# Side-chain swaps in an antibody Fv against a TIGR04540 family protein

The target is a TIGR04540 family protein from Bacillales.

Target sequence: MQVKMFYRTQREVGIIINQIVDAYWDEEICEKGLINQITRLYTNNKDRIYKGNEFTTVLKQQCGKRRLEVVERIINMQQTKQSIHK

Starting Fv, numbered sequentially along each chain: VH: QVQLVQSGGEVKKPGASVKVSCKASGYTYSPPSMSWVRQAPGQGLEWMGWINKIYRAVKYAQKVQGRVSMTIDTHTSTANMELRSLRSDDTAVYYCAKTLGSDNIFVTEGLMDVWGQGTTVTVSS VL: DVVMTQSPLSLPVTLGQPASISCRSSQSLLDSKGNNKLSWFQQRPGQSPRRLIYKASNRASGVPDRFSGSGSGTDFTLKISRVEAEDVGVYYCMQSLQKPRTFGGGTKVEIK

This is the structural model for those sequences.
Amino acid sequence: MQVKMFYRTQREVGIIINQIVDAYWDEEICEKGLINQITRLYTNNKDRIYKGNEFTTVLKQQCGKRRLEVVERIINMQQTKQSIHK
Amino acid sequence: QVQLVQSGGEVKKPGASVKVSCKASGYTYSPPSMSWVRQAPGQGLEWMGWINKIYRAVKYAQKVQGRVSMTIDTHTSTANMELRSLRSDDTAVYYCAKTLGSDNIFVTEGLMDVWGQGTTVTVSS
Amino acid sequence: DVVMTQSPLSLPVTLGQPASISCRSSQSLLDSKGNNKLSWFQQRPGQSPRRLIYKASNRASGVPDRFSGSGSGTDFTLKISRVEAEDVGVYYCMQSLQKPRTFGGGTKVEIK
Repeated sequence: MQVKMFYRTQREVGIIINQIVDAYWDEEICEKGLINQITRLYTNNKDRIYKGNEFTTVLKQQCGKRRLEVVERIINMQQTKQSIHK
Repeated sequence: QVQLVQSGGEVKKPGASVKVSCKASGYTYSPPSMSWVRQAPGQGLEWMGWINKIYRAVKYAQKVQGRVSMTIDTHTSTANMELRSLRSDDTAVYYCAKTLGSDNIFVTEGLMDVWGQGTTVTVSS
Repeated sequence: DVVMTQSPLSLPVTLGQPASISCRSSQSLLDSKGNNKLSWFQQRPGQSPRRLIYKASNRASGVPDRFSGSGSGTDFTLKISRVEAEDVGVYYCMQSLQKPRTFGGGTKVEIK
């Protein structure tokens, strides 16, 4: 069973984000697993994750600040990596 | 194959500080997290704490809170644990341990599946 | 903190015979996904700990099938079906439901 590529709602994306980040906090998945799964969610569900330069209101409420700081670090790290390879 | 190699044993006086290092090799990227466990002579395992640079978080056992600092140098893939204001009951073997884990939240494993060889710290007057 | 209690403290066994080690937690180790956040570690004389079992009943890679874990909630058991000379050492359970992680006091397995 795998994290889906696409989700219908912002709430569904928020639930999966919480599962991934919490599994990492609990030391159940490795850093590669955390980064890859969050990156895949972001790439395929951008409009459900961000509105402009901010997380959507649903994600802010659903995930909370601490989890979203982890998500943001991962997204920023991947964008920096892409800029370096240009 | 992931390996954790720790710094050599040390003898310290009460009130001094010690820094134990733990270098990771064979890991796909520099590990952003590490756990530390100690074992006093003839006694059991005691979790000391954990650092995670992705969370920018540390958690320390209450017994060592305020005296311990954990860091990770990503350039050298080296975790460090510093214990200050040493007492005789800090005499122990200090281990680093790393969770490799799974890369999928639906196929998870347990934690602390790789351990360093241990570093003996002796605190004596 | 979750308190982990092991019994017995010392377990002398005859080679080829079974061994059974108990671990009890001060609270349920079941997480919201139904996993028991309990691991077993082996420490042979003079060596670092080695993970044997995770999530109460899953053997870690490279662990012989004579080791098995069982139990749920607050009561857990590690069994060695046929003790071999290399199984001498101290065995620890550990909970990972919350931080700080906590270990049981250990069970020393010896050959009679």

All structures and binding effects described here are computed predictions, not measurements.

## Heavy-chain S102E and I105V

Heavy-chain S102 pairs its backbone with target E28 and C30, while I105 rests against target V3, Q19, I20 and I29. Following these swaps, predicted affinity decreases relative to the start, which remains the running best. E102 loses the pairing, and V105 moves to target G33 and Q37. The loop appears to slip from its seat, though either swap could be responsible.

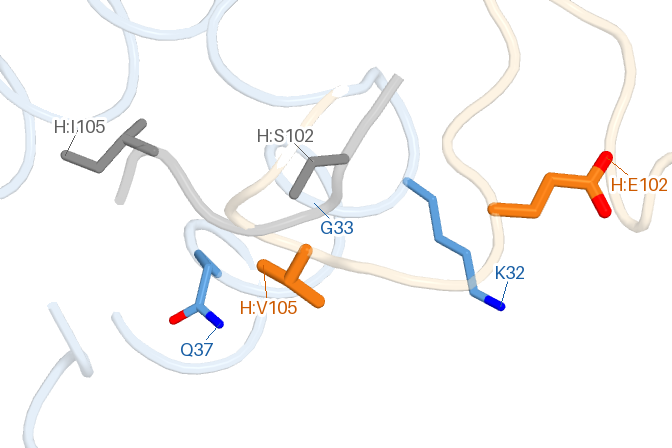
Heavy-chain I105V and S102E near target K32, G33 and Q37, with the old binder overlaid on the new pose (old side chains gray, new orange, target blue). The close-ups each come from a single predicted structure, whose polar contacts are dashed; the text goes by what most predictions agree on, which may be fewer bonds.

## Heavy-chain N52R and S102N

Heavy-chain N52 hydrogen-bonds to target Y24, and S102 pairs with the target backbone. Assuming the binder acquires both swaps, the complex is predicted to be far less stable, and the start is kept. The mutant cannot be placed reliably, so crowding by the long arginine is only a guess.

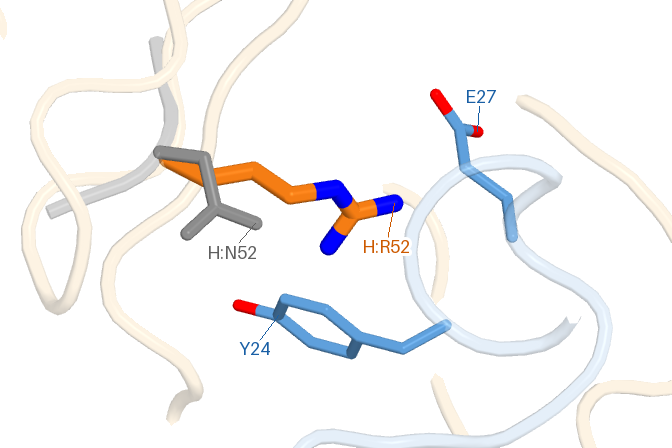
Heavy-chain N52R with target Y24 and E27.

## Heavy-chain L100E and light-chain S96R

Heavy-chain L100 grazes target C30, and light-chain S96 has no consistent partner. If these swaps are made, the binder is expected to bind better, and this mutant becomes the running best. Light-chain R96 hydrogen-bonds to the backbone of target D26, in an acidic stretch that should suit a positive charge. Heavy-chain E100 sits near the like-charged target E31, so arginine seems the likelier contributor, although neither is tested alone.

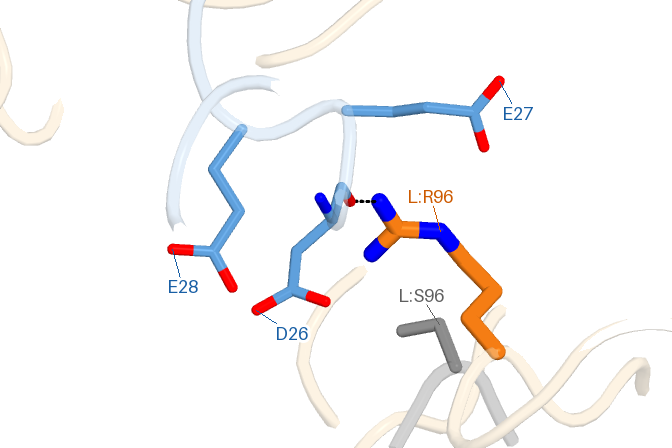
Light-chain S96R with target D26, E27 and E28.

## Heavy-chain F106P and light-chain R96S

Heavy-chain F106 covers target M1, Q2 and V3, and light-chain R96 bonds to target D26. For predicted binding, this pair is strongly detrimental, and the running best stands. No dependable pose emerges, but removing both the aromatic ring and the arginine plausibly loosens separate parts of the interface.

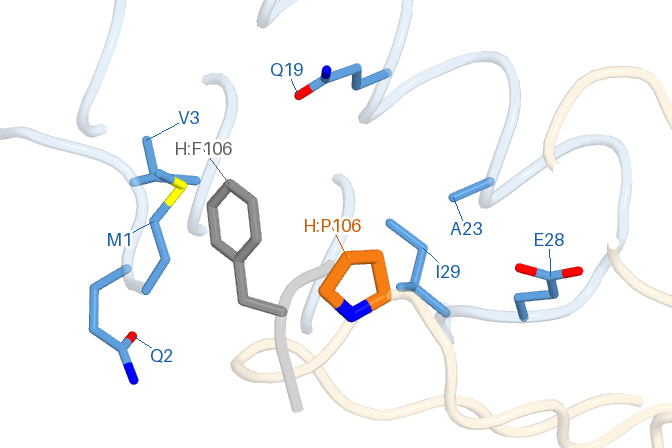
Heavy-chain F106P, overlaid on the earlier pose, with target residues including M1, Q2 and V3.

## Heavy-chain I54L and Y55P

Heavy-chain I54 contacts target Y24, L34, V70 and R73. Its neighbor Y55 lies against target V21, Y24, W25 and V70 and bonds to the backbone there. Predicted affinity decreases against the running best, so neither swap is kept. L54 retains only target V70 and R73, P55 only W25 and V70, and heavy-chain N52 releases target Y24. Thinner coverage of this hydrophobic patch probably explains the decline.

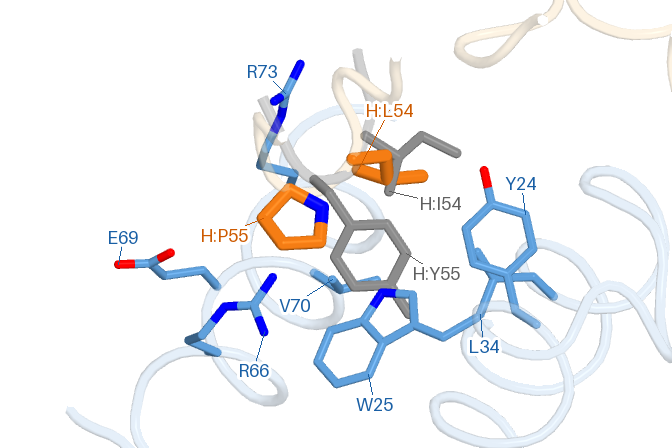
Heavy-chain I54L and Y55P with target residues including Y24, W25, V70 and R73.

## Heavy-chain G101K and D103Q

Heavy-chain G101 skims target E27 through C30, and the D103 backbone bonds to target Q37. With both swaps, the modelled complex is less stable, leaving the running best unchanged. Q103 keeps the bond, but K101 finds no acidic partner, and heavy-chain W50 and N52 lose packing against target W25 and Y24. A long side chain replacing glycine may disturb the fit.

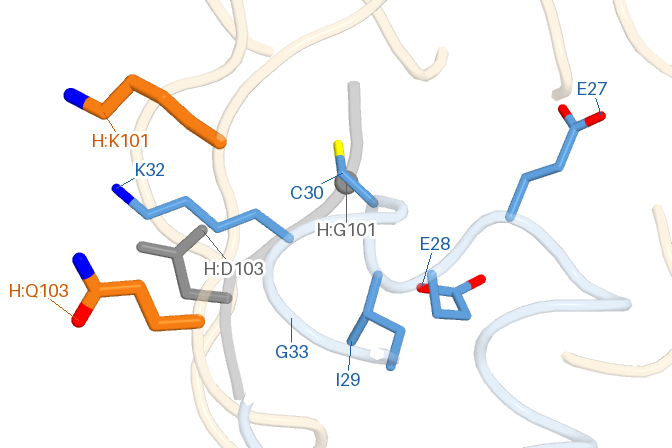
Heavy-chain G101K and D103Q with target E27 through C30, K32 and G33.

## Heavy-chain P32E and light-chain K33Y

Heavy-chain P32 touches target E31, while light-chain K33 has no persistent contact in the running best. If both swaps are made, the binder is predicted to bind better, and they are carried forward. Light-chain Y33 meets target Q19 and hydrogen-bonds to target D22 and the N18 backbone. Heavy-chain E32 and S33 bond through their backbones to target E31, perhaps because replacing proline frees an amide and relaxes the loop. Either swap could supply the gain.

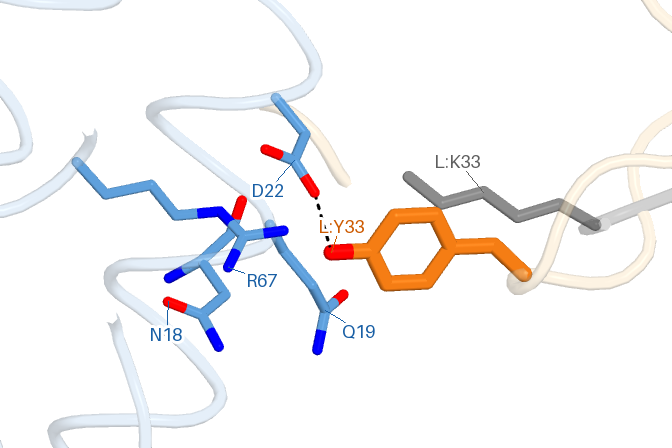
Light-chain K33Y with target N18, Q19, D22 and R67.

## Heavy-chain Y55L and L111A

Heavy-chain Y55 now spans target V21, Y24, W25, R66 and V70, and L111 touches target E28. For predicted binding, the pair is beneficial, giving a new running best. L55 keeps target Y24, W25 and V70, A111 meets target E27, and heavy-chain T108 gains a hydrogen bond to target E28. Smaller side chains may let neighbors settle closer, though their separate effects are unknown.

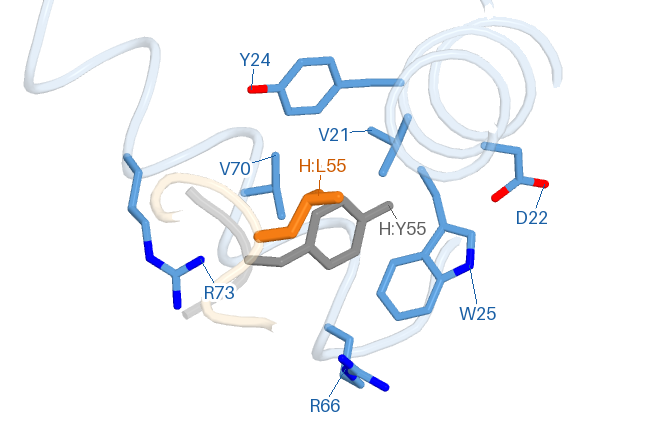
Heavy-chain Y55L with target residues including V21, Y24, W25 and V70.

## Heavy-chain S33F and L55F

Heavy-chain S33 hydrogen-bonds to target E31, and L55 sits on target Y24, W25 and V70. Following these swaps, computed affinity decreases sharply, and the running best is retained. Both rings press against target Y24 and W25, the serine's bonds disappear, and the binder shifts. The added bulk probably exceeds the available room.

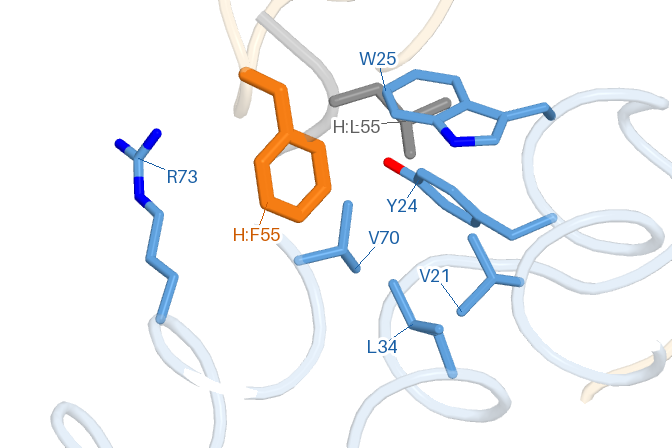
Heavy-chain L55F with target residues including Y24, W25, V70 and R73.

## Heavy-chain N52K and T99V

Heavy-chain N52 bonds to target Y24, while T99 bonds to the target E27 backbone and touches target I29. Assuming both swaps, the complex is expected to be much less stable, so they are dropped. K52 touches target Y24 without bonding, and V99 merely brushes target C30. The lost hydrogen bonds are a likely cause: valine matches threonine in shape but lacks its hydroxyl.

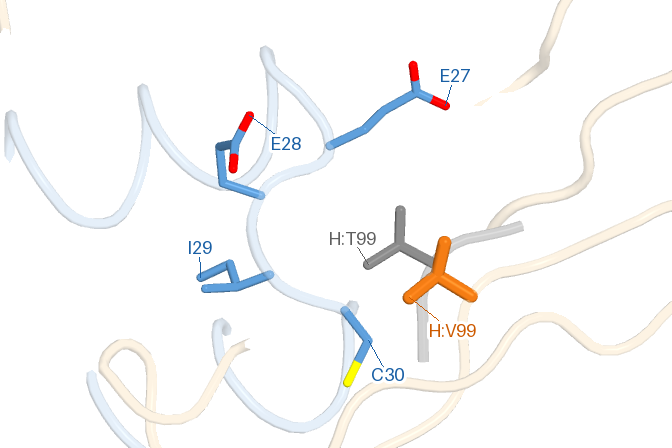
Heavy-chain T99V with target E27, E28, I29 and C30.

## Heavy-chain L55I and G101P

Heavy-chain L55 contacts target Y24, W25 and V70, and G101 lightly touches target E28. If these swaps are made, the binder is predicted to bind worse, and the running best holds. I55 loses target V70, P101 meets target C30, and the pose changes. Isoleucine's earlier branching or proline's rigid backbone could each spoil the fit.

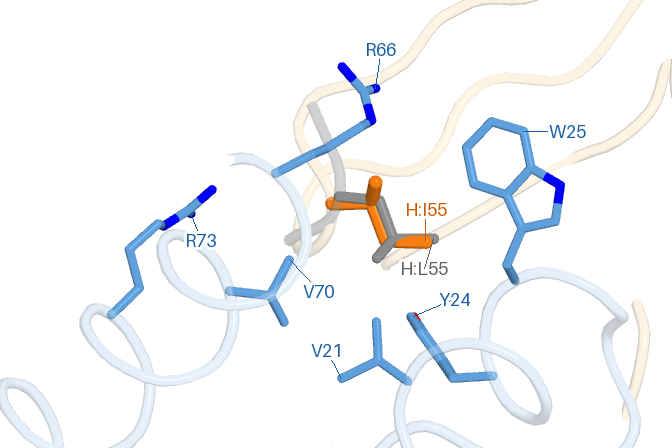
Heavy-chain L55I with target residues including Y24, W25 and V70.

## Heavy-chain N52H and light-chain R101I

Heavy-chain N52 bonds to target Y24. Light-chain R101 forms a salt bridge with target E27 and bonds to the target D26 backbone. For modelled binding, these swaps are highly detrimental, and neither is adopted. H52 keeps its hydrogen bond, whereas I101 has no lasting contact. This suggests that the missing arginine matters, without excluding a cost from histidine.

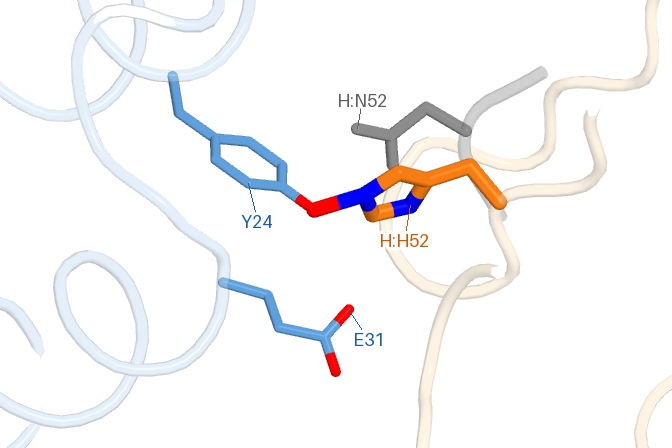
Heavy-chain N52H with target Y24 and E31.

## Heavy-chain T28Y and S33N

Heavy-chain T28 touches target K32, and S33 bonds to target E31 through both backbone and side chain. Predicted affinity decreases relative to the running best, which is kept. Y28 finds no regular partner, and N33 retains only the side-chain bond. Larger residues may fit this edge less closely.

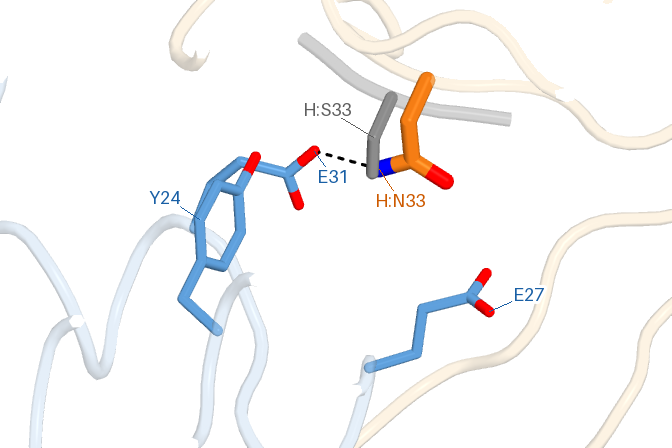
Heavy-chain S33N with target Y24, E27 and E31.

## Heavy-chain E100L and F106P

Heavy-chain E100 grazes target C30, and F106 lies across target M1, Q2 and V3. With both swaps, the complex is predicted to be less stable, and the mutant is set aside. L100 makes no sustained contact, and P106 scarcely reaches target M1. Lost aromatic packing is the likelier cause, consistent with the earlier mutant containing F106P.

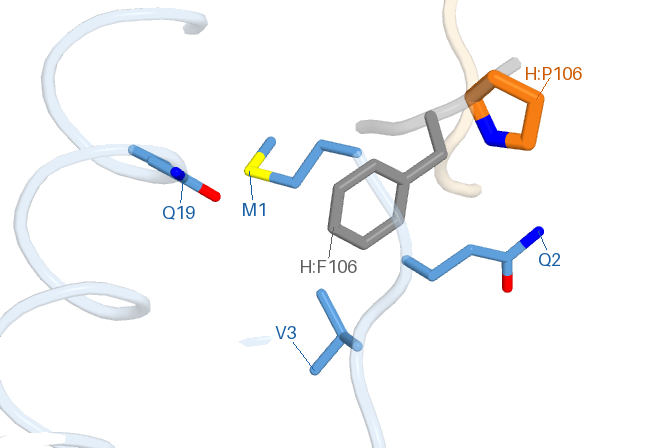
Heavy-chain F106P with target M1, Q2, V3 and Q19.

## Heavy-chain R56F and E100N

Heavy-chain R56 lies against the like-charged target R73, and E100 has only marginal contact with target C30. If both swaps are made, the binder is expected to bind worse, so the running best stays. F56 still meets target R73, and N100 still grazes target C30. The contacts do not explain the decline.

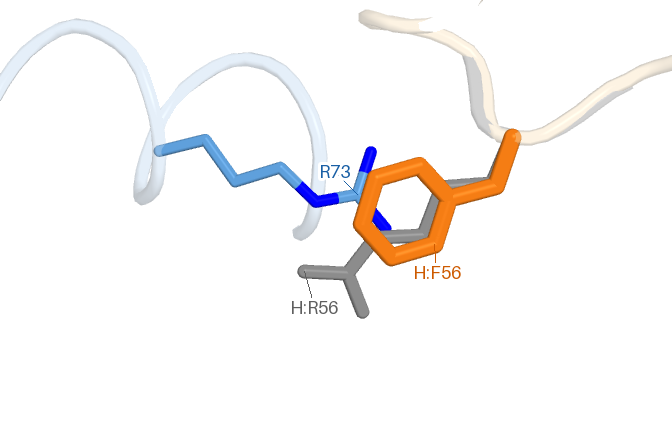
Heavy-chain R56F with target R73.

## The final design

The best design overall carries heavy-chain P32E, Y55L, L100E and L111A with light-chain K33Y and S96R. It is predicted to bind far better than the start, with a confidently modelled interface.

Final sequence: VH: QVQLVQSGGEVKKPGASVKVSCKASGYTYSPESMSWVRQAPGQGLEWMGWINKILRAVKYAQKVQGRVSMTIDTHTSTANMELRSLRSDDTAVYYCAKTEGSDNIFVTEGAMDVWGQGTTVTVSS VL: DVVMTQSPLSLPVTLGQPASISCRSSQSLLDSYGNNKLSWFQQRPGQSPRRLIYKASNRASGVPDRFSGSGSGTDFTLKISRVEAEDVGVYYCMQRLQKPRTFGGGTKVEIK

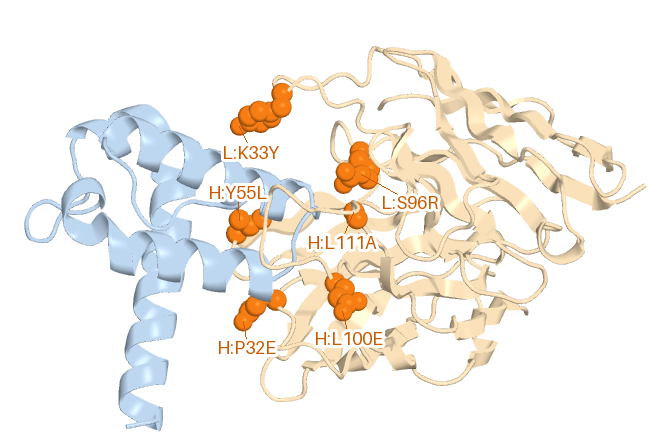
The final complex, with the target pale blue, the binder pale orange and the changed side chains as orange spheres.

## What this target wants from a binder

The predictions favor positive charges and hydrogen-bond donors facing the target's acidic residues. Light-chain K37, R96 and R101 and heavy-chain T99 engage target D26 through E28, while heavy-chain K98, a small S33 and the E32 backbone hold target E31.

They also favor closely fitted hydrophobic side chains. Heavy-chain W50, I54 and L55 cover the patch around target Y24, W25 and V70, beside a compact, polar heavy-chain N52. Heavy-chain I105 and an aromatic F106 cover the target's N-terminus and nearby I20 and I29.

Because swaps come in pairs, single-position lessons remain inferences. The predictions disfavor mutants that enlarge heavy-chain S33, N52, G101 or S102, put proline at heavy-chain 55, 101 or 106, or remove light-chain R96 or R101.